Side-chain replacements in a minibinder against a Macrococcus VOC family protein

The binder covers a surface made of two helical stretches, adjoining strands and loops, and the amino terminus of its target, a VOC family protein from Macrococcus. Charged and nonpolar side chains lie close together across this surface.

Target sequence: MMLKWDHLIHYIKNLESFEFPDQFLSVVAGGRHDKLGTYNKLSYFDLSYIEFIDVFDQSLVEKSAGDSNERLSFAATLKHTGYSEGFKRLCFRTDDIETLKDHFISCGRQVIGPNRMSRTKPDGEVISWQLLYIDDNSDRELPFFIQWNESDEDRKEALAPLFQQLTVKEIVLVTKDPAKLIAEWQDLLGAIFENGVLYIPESPAFTVTHGDSDGILSVTIQSHIEGTMTVRNGIYKFVQ

Starting binder, a helical protein of 76 residues: LRRIAADPGRYERGGYDIRELFKALHTPAGKKSRAVLRRALSLDPDDPAEAAEREEALEEYQELQQEFLERYGARL

This is the structural model for those sequences.
């Protein structure tokens, strides 16, 4: 069983006309979630990516957020945050979601899922996955977990033309309770903590900062360019 | 584990089998560290009567976690 960073979700209003500033990231069309009322564009680094997501039907999002099986989903995050633009969720990929579920239960946590999901790509091909959530009785939302039904090898073959020669080096987290976040990542995810940073294999460094809210502050990307920009309330740092 | 933490790139280049780490967390030592964590998180950080105990428990958890990772890391 592996566990590593899969994607970062960035909510963007009017995503259809959105282009990333100065083309510092390649952003390609994704698909629609007809039941959820959302659509996306994607920026791949390897099998990991940034998901830019927007709402085409808010009533569907609200309906999903009220469903007991979706109360920890992205739809619930949107509703809880008042549909503000910015980074919303962090997702880890596994190849054995049932073992991961059993692990969280053995840690004394309740879970939601695995929930079966799918979408149709513009070419008509259906892709599918499973989502798992840890039920945390606090206001803070833990990362959620994905297992893709297609193999990593098949996905690499299909997606390789979209991979950028860029590396996500760091994601900065902000939390009202750093001690709790650090301990939970160590206990639930097997993270290693050193000098303010959480480490998970084959993943960016996750820097922990103390603030007045819980969330995702910034992403740092190793690139041929250098610069810091705020894009739709998300801080993007490009370093050489 | 100190070597792993000092060189995060080793994590990125191959990692460890997370199943072996999870198995180690379910040992008596791992269960002890979890019991300490559960106690710490049951205490209110904003209640002056509980805050000091919470801080001590979290410090104990980090010591137990560090010892565990030093032992487990010798196998990574």
């Amino acid at each position: 069983m592996m566990l590593k960073w899969d994607h970062l979700i960035h909510y963007i209003k009017n995503l259809e006309s959105f282009e990333f500033p100065d083309q510092f990231l390649s952003v390609v069309a994704g698909g629609r979630h007809d039941k959820l009322g959302t659509y996306n564009k994607l920026s791949y680094f390897d099998l990991s990516y940034i998901e830019f997501i927007d709402v085409f039907d808010q009533s569907l999002v609200e309906k999903s957020a009220g469903d007991s099986n979706e109360r920890l989903s992205f739809a619930a995050t949107l509703k809880h945050t008042g549909y503000s633009e910015g980074f919303k969720r962090l997702c880890f990929r596994t190849d054995d979601i049932e073992t991961l579920k059993d692990h969280f239960i053995s840690c004394g946590r309740q879970v939601i899922g695995p929930n079966r999901m799918s979408r149709t790509k513009p070419d008509g091909e259906v892709i599918s996955w499973q989502l798992l959530y840890i039920d945390d009785n606090s206001d803070r939302e833990l990362p959620f977990f994905i297992q893709w039904n297609e193999s990593d090898e098949d996905r690499k073959e299909a997606l390789a033309p979209l991979f950028q020669q860029l590396t996500v080096k760091e994601i900065v987290l902000v939390t009202k309770d750093p001690a709790k976040l650090i301990a939970e990542w160590q206990d639930l995810l097997g993270a290693i903590f050193e000098n303010g940073v959480l480490y998970i294999p084959e993943s960016p460094a996750f820097t922990v900062t103390h603030g007045d809210s819980d969330g995702i502050l910034s992403v740092t990307i190793q690139s041929h360019i250098e610069g810091t920009m705020t894009v739709r309330n998300g801080i993007y740092k490009f370093v050489q | 584990l100190r070597r792993i933490a000092a060189d995060p790139g080793r994590y990125e280049r191959g990692g460890y089998d997370i199943r072996e780490l999870f198995k180690a967390l379910h040992t008596p030592a791992g269960k002890k560290s979890r019991a300490v964590l559960r106690r710490a998180l049951s205490l209110d950080p904003d209640d002056p009567a509980e805050a000091a105990e919470r801080e001590e428990a979290l410090e104990e958890y980090q010591e137990l976690q560090q010892e565990f990772l030093e032992r487990y890391g010798a196998r990574l």

Nothing here is measured at the bench: structures and effects on binding alike are computed. Each candidate is built on the running best, initially the starting binder, and only improvements are carried forward.

1. If Y11L with F22P is tested, it should come out behind the running best. Binder Tyr11 rests against target Ile192 and Pro201, and binder Phe22 against target Met1, Leu100 and His103. The candidate cannot be placed reliably. Proline may disturb helix 2, although either replacement could be responsible.

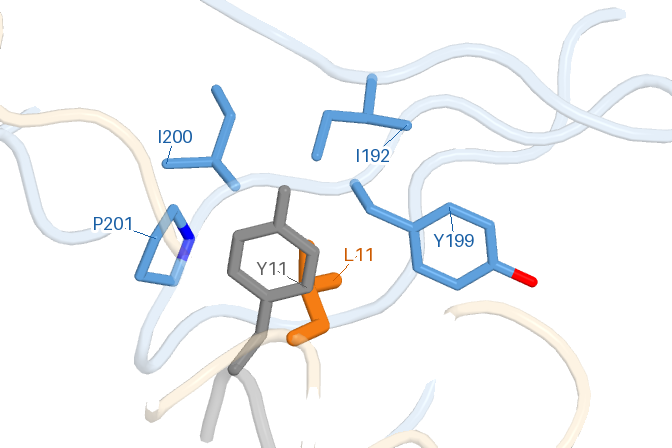
Y11L near target Ile192 and Pro201, with the old side chain gray, the new one orange and target residues blue. Only one of the repeated predictions is pictured each time, with dashes for its possible hydrogen bonds; only those that persist from model to model count as bonds in the text.

2. The complex bearing R34E is likely looser than that of the running best. Arg34, in binder helix 3, touches target Cys107 and forms a salt bridge with target Asp187. The new pose is uncertain, but glutamate would plausibly turn that attraction into repulsion.

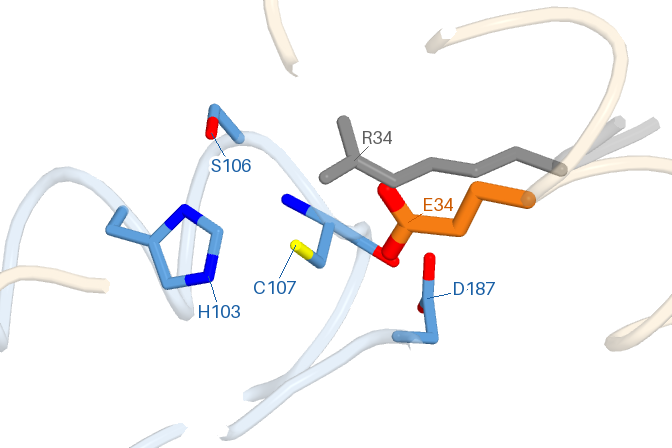
R34E overlaid on the earlier pose, near target Cys107 and Asp187.

3. The I4V, L37Y variant is predicted to lose affinity. Binder Ile4 only grazes target Ile192, whereas binder Leu37 lies against target Ala183 and Asp187. Tyrosine may crowd that helix, though no dependable pose emerges and the two effects cannot be separated.

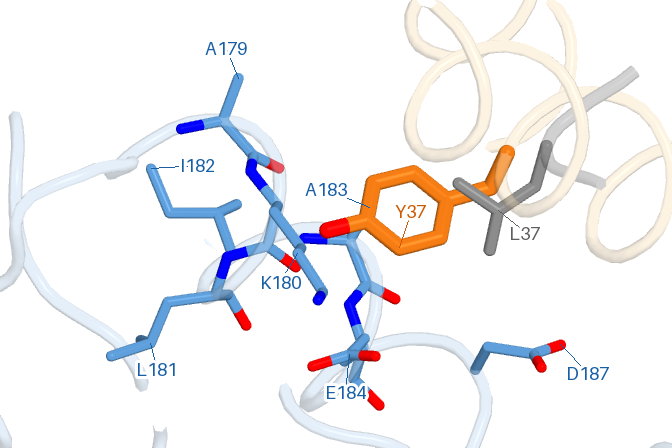
L37Y overlaid on the earlier pose, near target Ala183 and Asp187.

4. The R34P, L37F variant, set against the running best, is modelled as a far weaker binder, with unresolved contacts. Proline cannot keep the salt bridge to target Asp187 and may distort binder helix 3, while phenylalanine adds bulk one turn away.

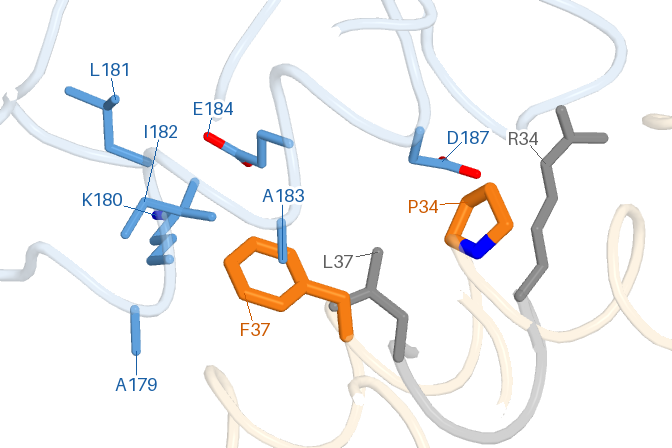
R34P and L37F overlaid on the earlier pose, near target Ala183, Glu184 and Asp187.

5. The L41Q, Q62M variant is dropped, as it is expected to bind worse. Binder Leu41 leans on target Lys180, and binder Gln62 hydrogen-bonds to target Gln186. The new arrangement is unclear, but reversing the polarity of both side chains could compromise either contact.

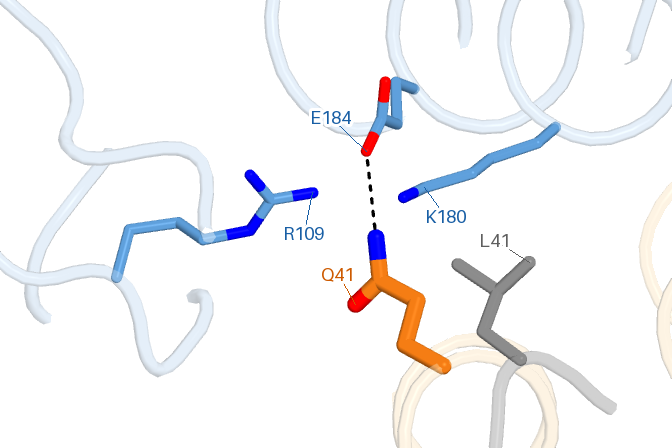
L41Q near target Arg109, Lys180 and Glu184.

6. If F22Y with L37R is tested, it should trail the running best. One replacement adds a hydroxyl to the ring beside target Leu100, and the other puts a long, charged chain where leucine meets target Ala183. Either may spoil nonpolar packing, although no trustworthy pose confirms this.

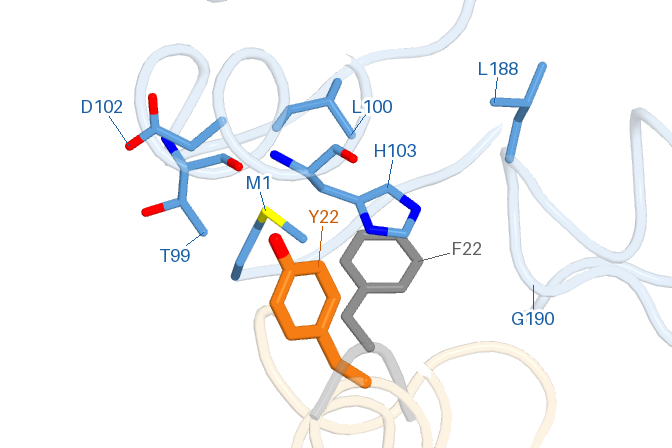
F22Y overlaid on the earlier pose, near target Met1, Leu100 and His103.

7. The complex bearing E12Y and L58I is likely about as tight as that of the running best. Both original residues are marginal to the interface. In a shifted pose, binder Tyr12 hydrogen-bonds to the backbone of target Gly190 and meets target Ile192, Ile200 and Pro201, while binder Ile58 has no steady partner. Binder Arg10 and Tyr11 engage target Glu194, but binder Arg34 leaves target Cys107, perhaps offsetting the gains.

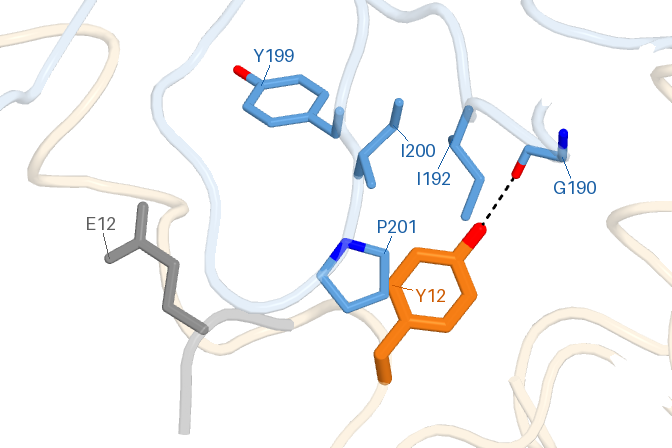
E12Y near target Gly190, Ile192 and Pro201, with the old binder overlaid on the new pose.

8. The A5L variant is predicted to keep its affinity. In binder helix 1, leucine reaches target Glu194 and Tyr199, where alanine merely brushes the glutamate. Binder Tyr11 meanwhile parts from target Ile192, suggesting an even trade.

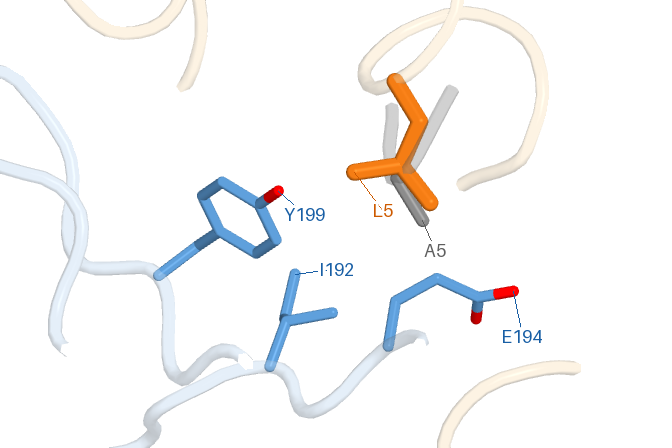
A5L near target Ile192, Glu194 and Tyr199.

9. The R19L, L58R variant is computed to be a weaker binder than the running best. Arg19, in binder helix 2, lies along target Met1, and Leu58, in helix 4, scarcely reaches target Ala179. Without a settled new pose, these contacts do not explain the loss.

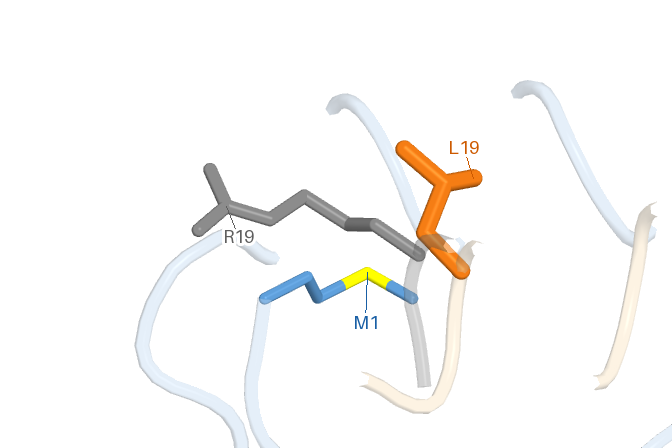
R19L near target Met1.

10. The R34Y variant is set aside, with poorer binding predicted. Its placement is doubtful, but a neutral ring cannot reproduce arginine's salt bridge with target Asp187. Losing the positive charge may therefore be costly even without reversing it.

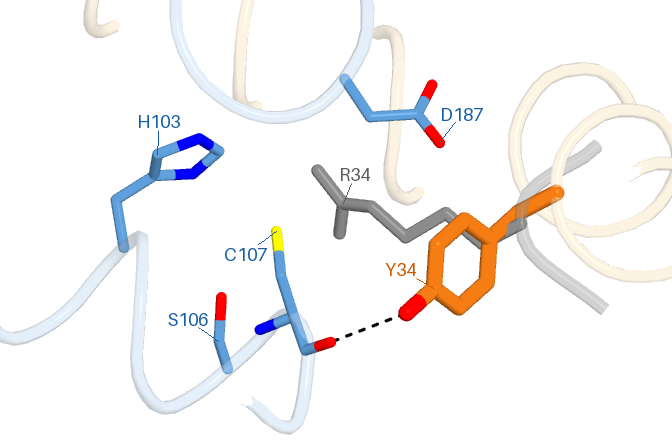
R34Y near target Ser106, Cys107 and Asp187.

11. If R19E with Y61L is tested, it should fall behind the running best. The pair reverses a charge beside target Met1 and removes the ring in binder helix 4 that covers target Ala183. No reliable pose results, and either replacement might account for the decline.

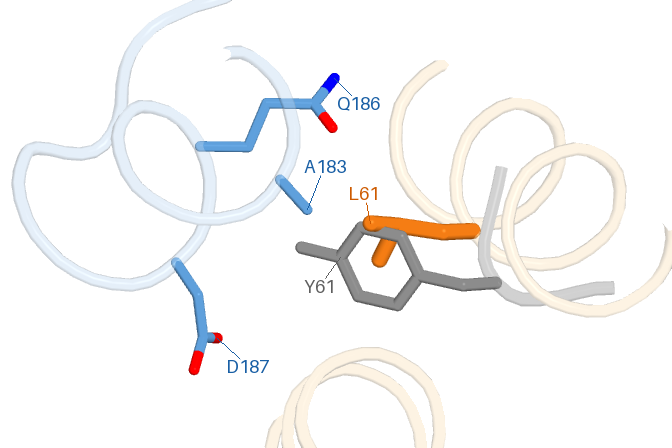
Y61L near target Ala183, Gln186 and Asp187.

12. The complex bearing H26Y is likely no different in strength from the running best. This binder loop position stays against target Ser106 but moves its hydrogen bond from there to target His103. Binder Leu1 and Ile4 gain contacts on the target strands as binder Leu69 loses its own, apparently a balanced exchange.

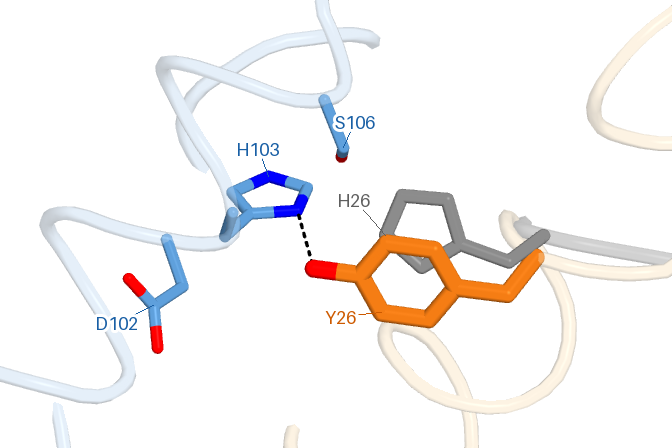
H26Y near target Asp102, His103 and Ser106.

13. The R34F variant is expected to lose affinity. Its contacts cannot be assigned, but phenylalanine offers target Asp187 neither charge nor a side-chain hydrogen bond. Like the earlier replacements here, it suggests a preference for arginine's long, positive side chain.

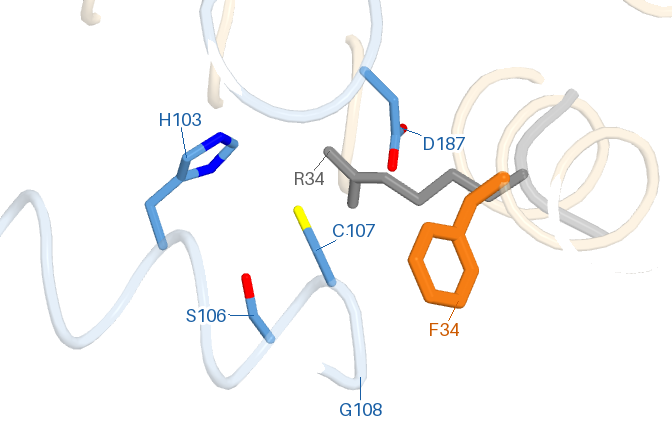
R34F overlaid on the earlier pose, near target Cys107 and Asp187.

14. The L69V variant is modelled as a stronger binder and becomes the running best. Leucine and valine both meet target Ile192 from binder helix 4. The shorter side chain may fit more comfortably, but the unchanged contact does not explain the gain.

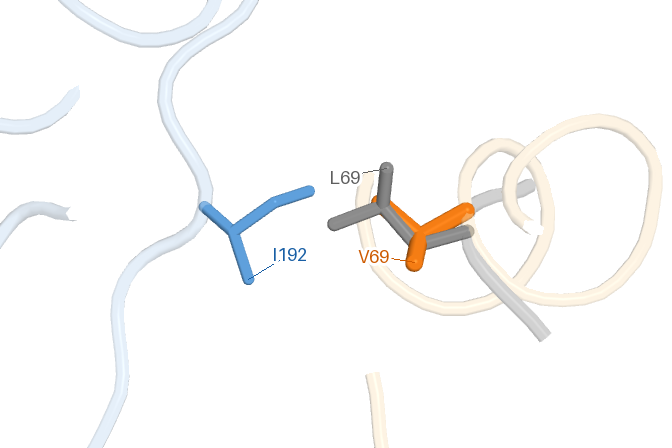
L69V near target Ile192.

15. The Y16S, L25R variant is kept, since it is predicted to bind better. In the running best, binder Tyr16 touches target Pro201 and hydrogen-bonds to the backbone of target Leu189. As the pose shifts, binder Ser16 instead pairs backbone to backbone with target Leu3. Binder Arg25 forms a salt bridge and a backbone hydrogen bond with target Asp187, which leucine hardly reaches. That charge pairing is a plausible cause, though neither replacement is examined alone.

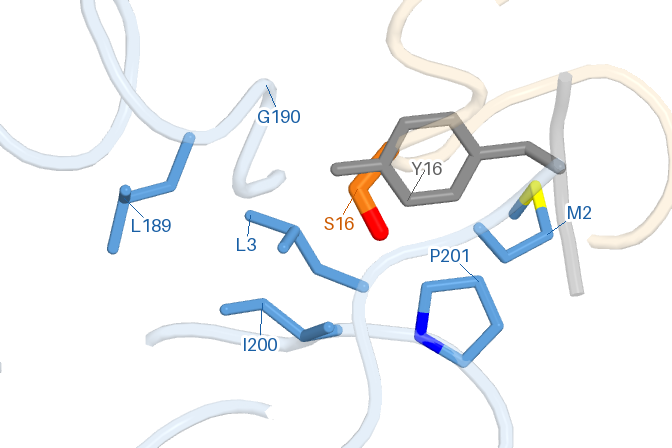
Y16S near target Leu3, Leu189 and Pro201, with the old binder overlaid on the new pose.

16. If L76M is tested, it should come out level with the running best. The pose shifts, and the binder's last residue skims target Ile192 instead of target Met2, remaining peripheral. Binder Arg19 loses a salt bridge with target Asp96 at no evident net cost.

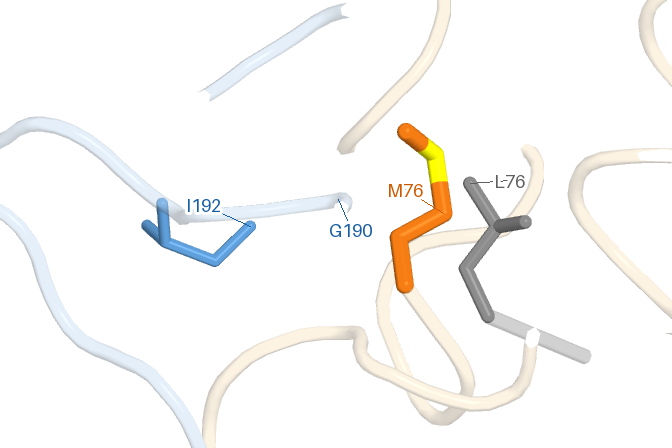
L76M near target Gly190 and Ile192.

17. The complex bearing S33K is likely tighter than that of the running best, and the replacement is carried forward. Serine in binder helix 3 has no lasting target contact, whereas lysine reaches target Asp187 in a salt bridge, the probable source of the gain. Nearby packing also adjusts: binder Ile18 trades target Leu3 for Leu189, and binder Leu37 leaves target Ala183.

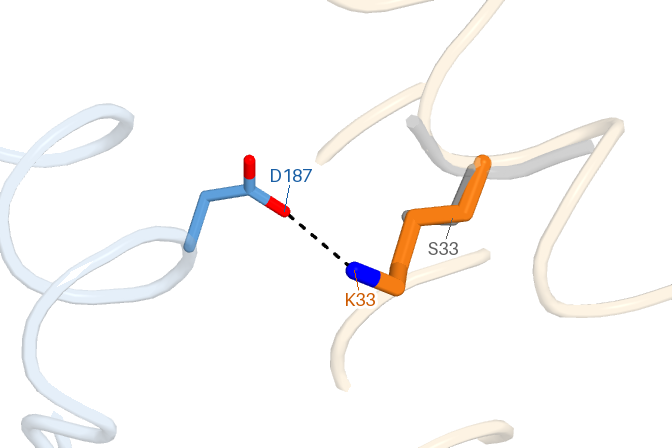
S33K near target Asp187.

18. The E12G, S16Y variant is predicted to gain affinity and is retained. The restored binder Tyr16 keeps serine's backbone hydrogen bond with target Gly190 and extends its packing to target Ile192. Neither glutamate nor glycine at binder position 12 holds a steady contact. The ring's broader surface may help, as may a more pliable loop, but their shares are unknown.

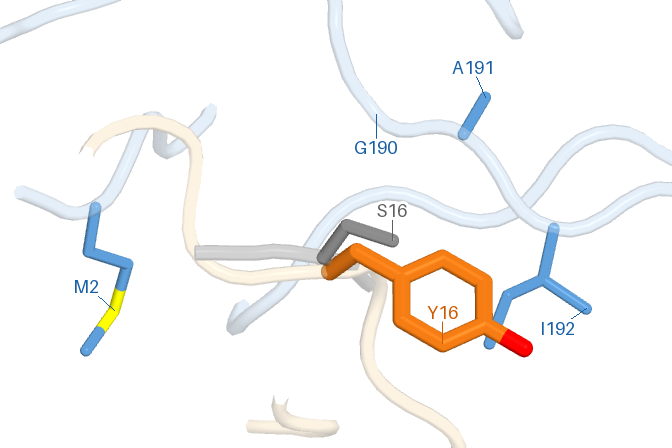
S16Y near target Gly190, Ala191 and Ile192.

Candidate 18 is the best overall, with a confidently modelled interface and far better predicted binding than the start. Its net replacements are E12G, L25R, S33K and L69V.

Final sequence: LRRIAADPGRYGRGGYDIRELFKARHTPAGKKKRAVLRRALSLDPDDPAEAAEREEALEEYQELQQEFVERYGARL

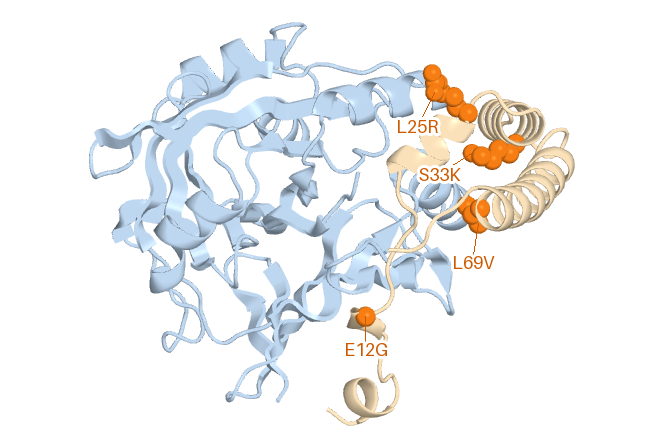
The whole final complex, with the target pale blue, the binder pale orange and side chains that differ from the start as orange spheres.

The predictions favor positive side chains facing the target's acids. In the final complex, binder Lys33, Arg54 and Arg13 pair with target Asp187, Asp177 and Glu194 respectively, and binder Arg75 also reaches that glutamate. Binder Arg25 and Arg34 now lie at target Ser106 and Cys107, so their value may extend beyond one salt bridge.

They also favor nonpolar packing by binder Ile18 and Phe22 around target His103, and by binder Leu37, Leu41 and Tyr61 along the target helix bearing Asp187, where binder Gln62 adds a hydrogen bond. Tyrosine suits binder position 16, at least alongside Gly12, and valine is preferred to leucine at 69.

The predictions argue against acidic or aromatic residues at binder position 34. Less certainly, because those replacements come in pairs, they disfavor proline in the contacting helices and larger residues at 37. Extra contacts at the rim bring no predicted benefit in the candidates that give up others to make them.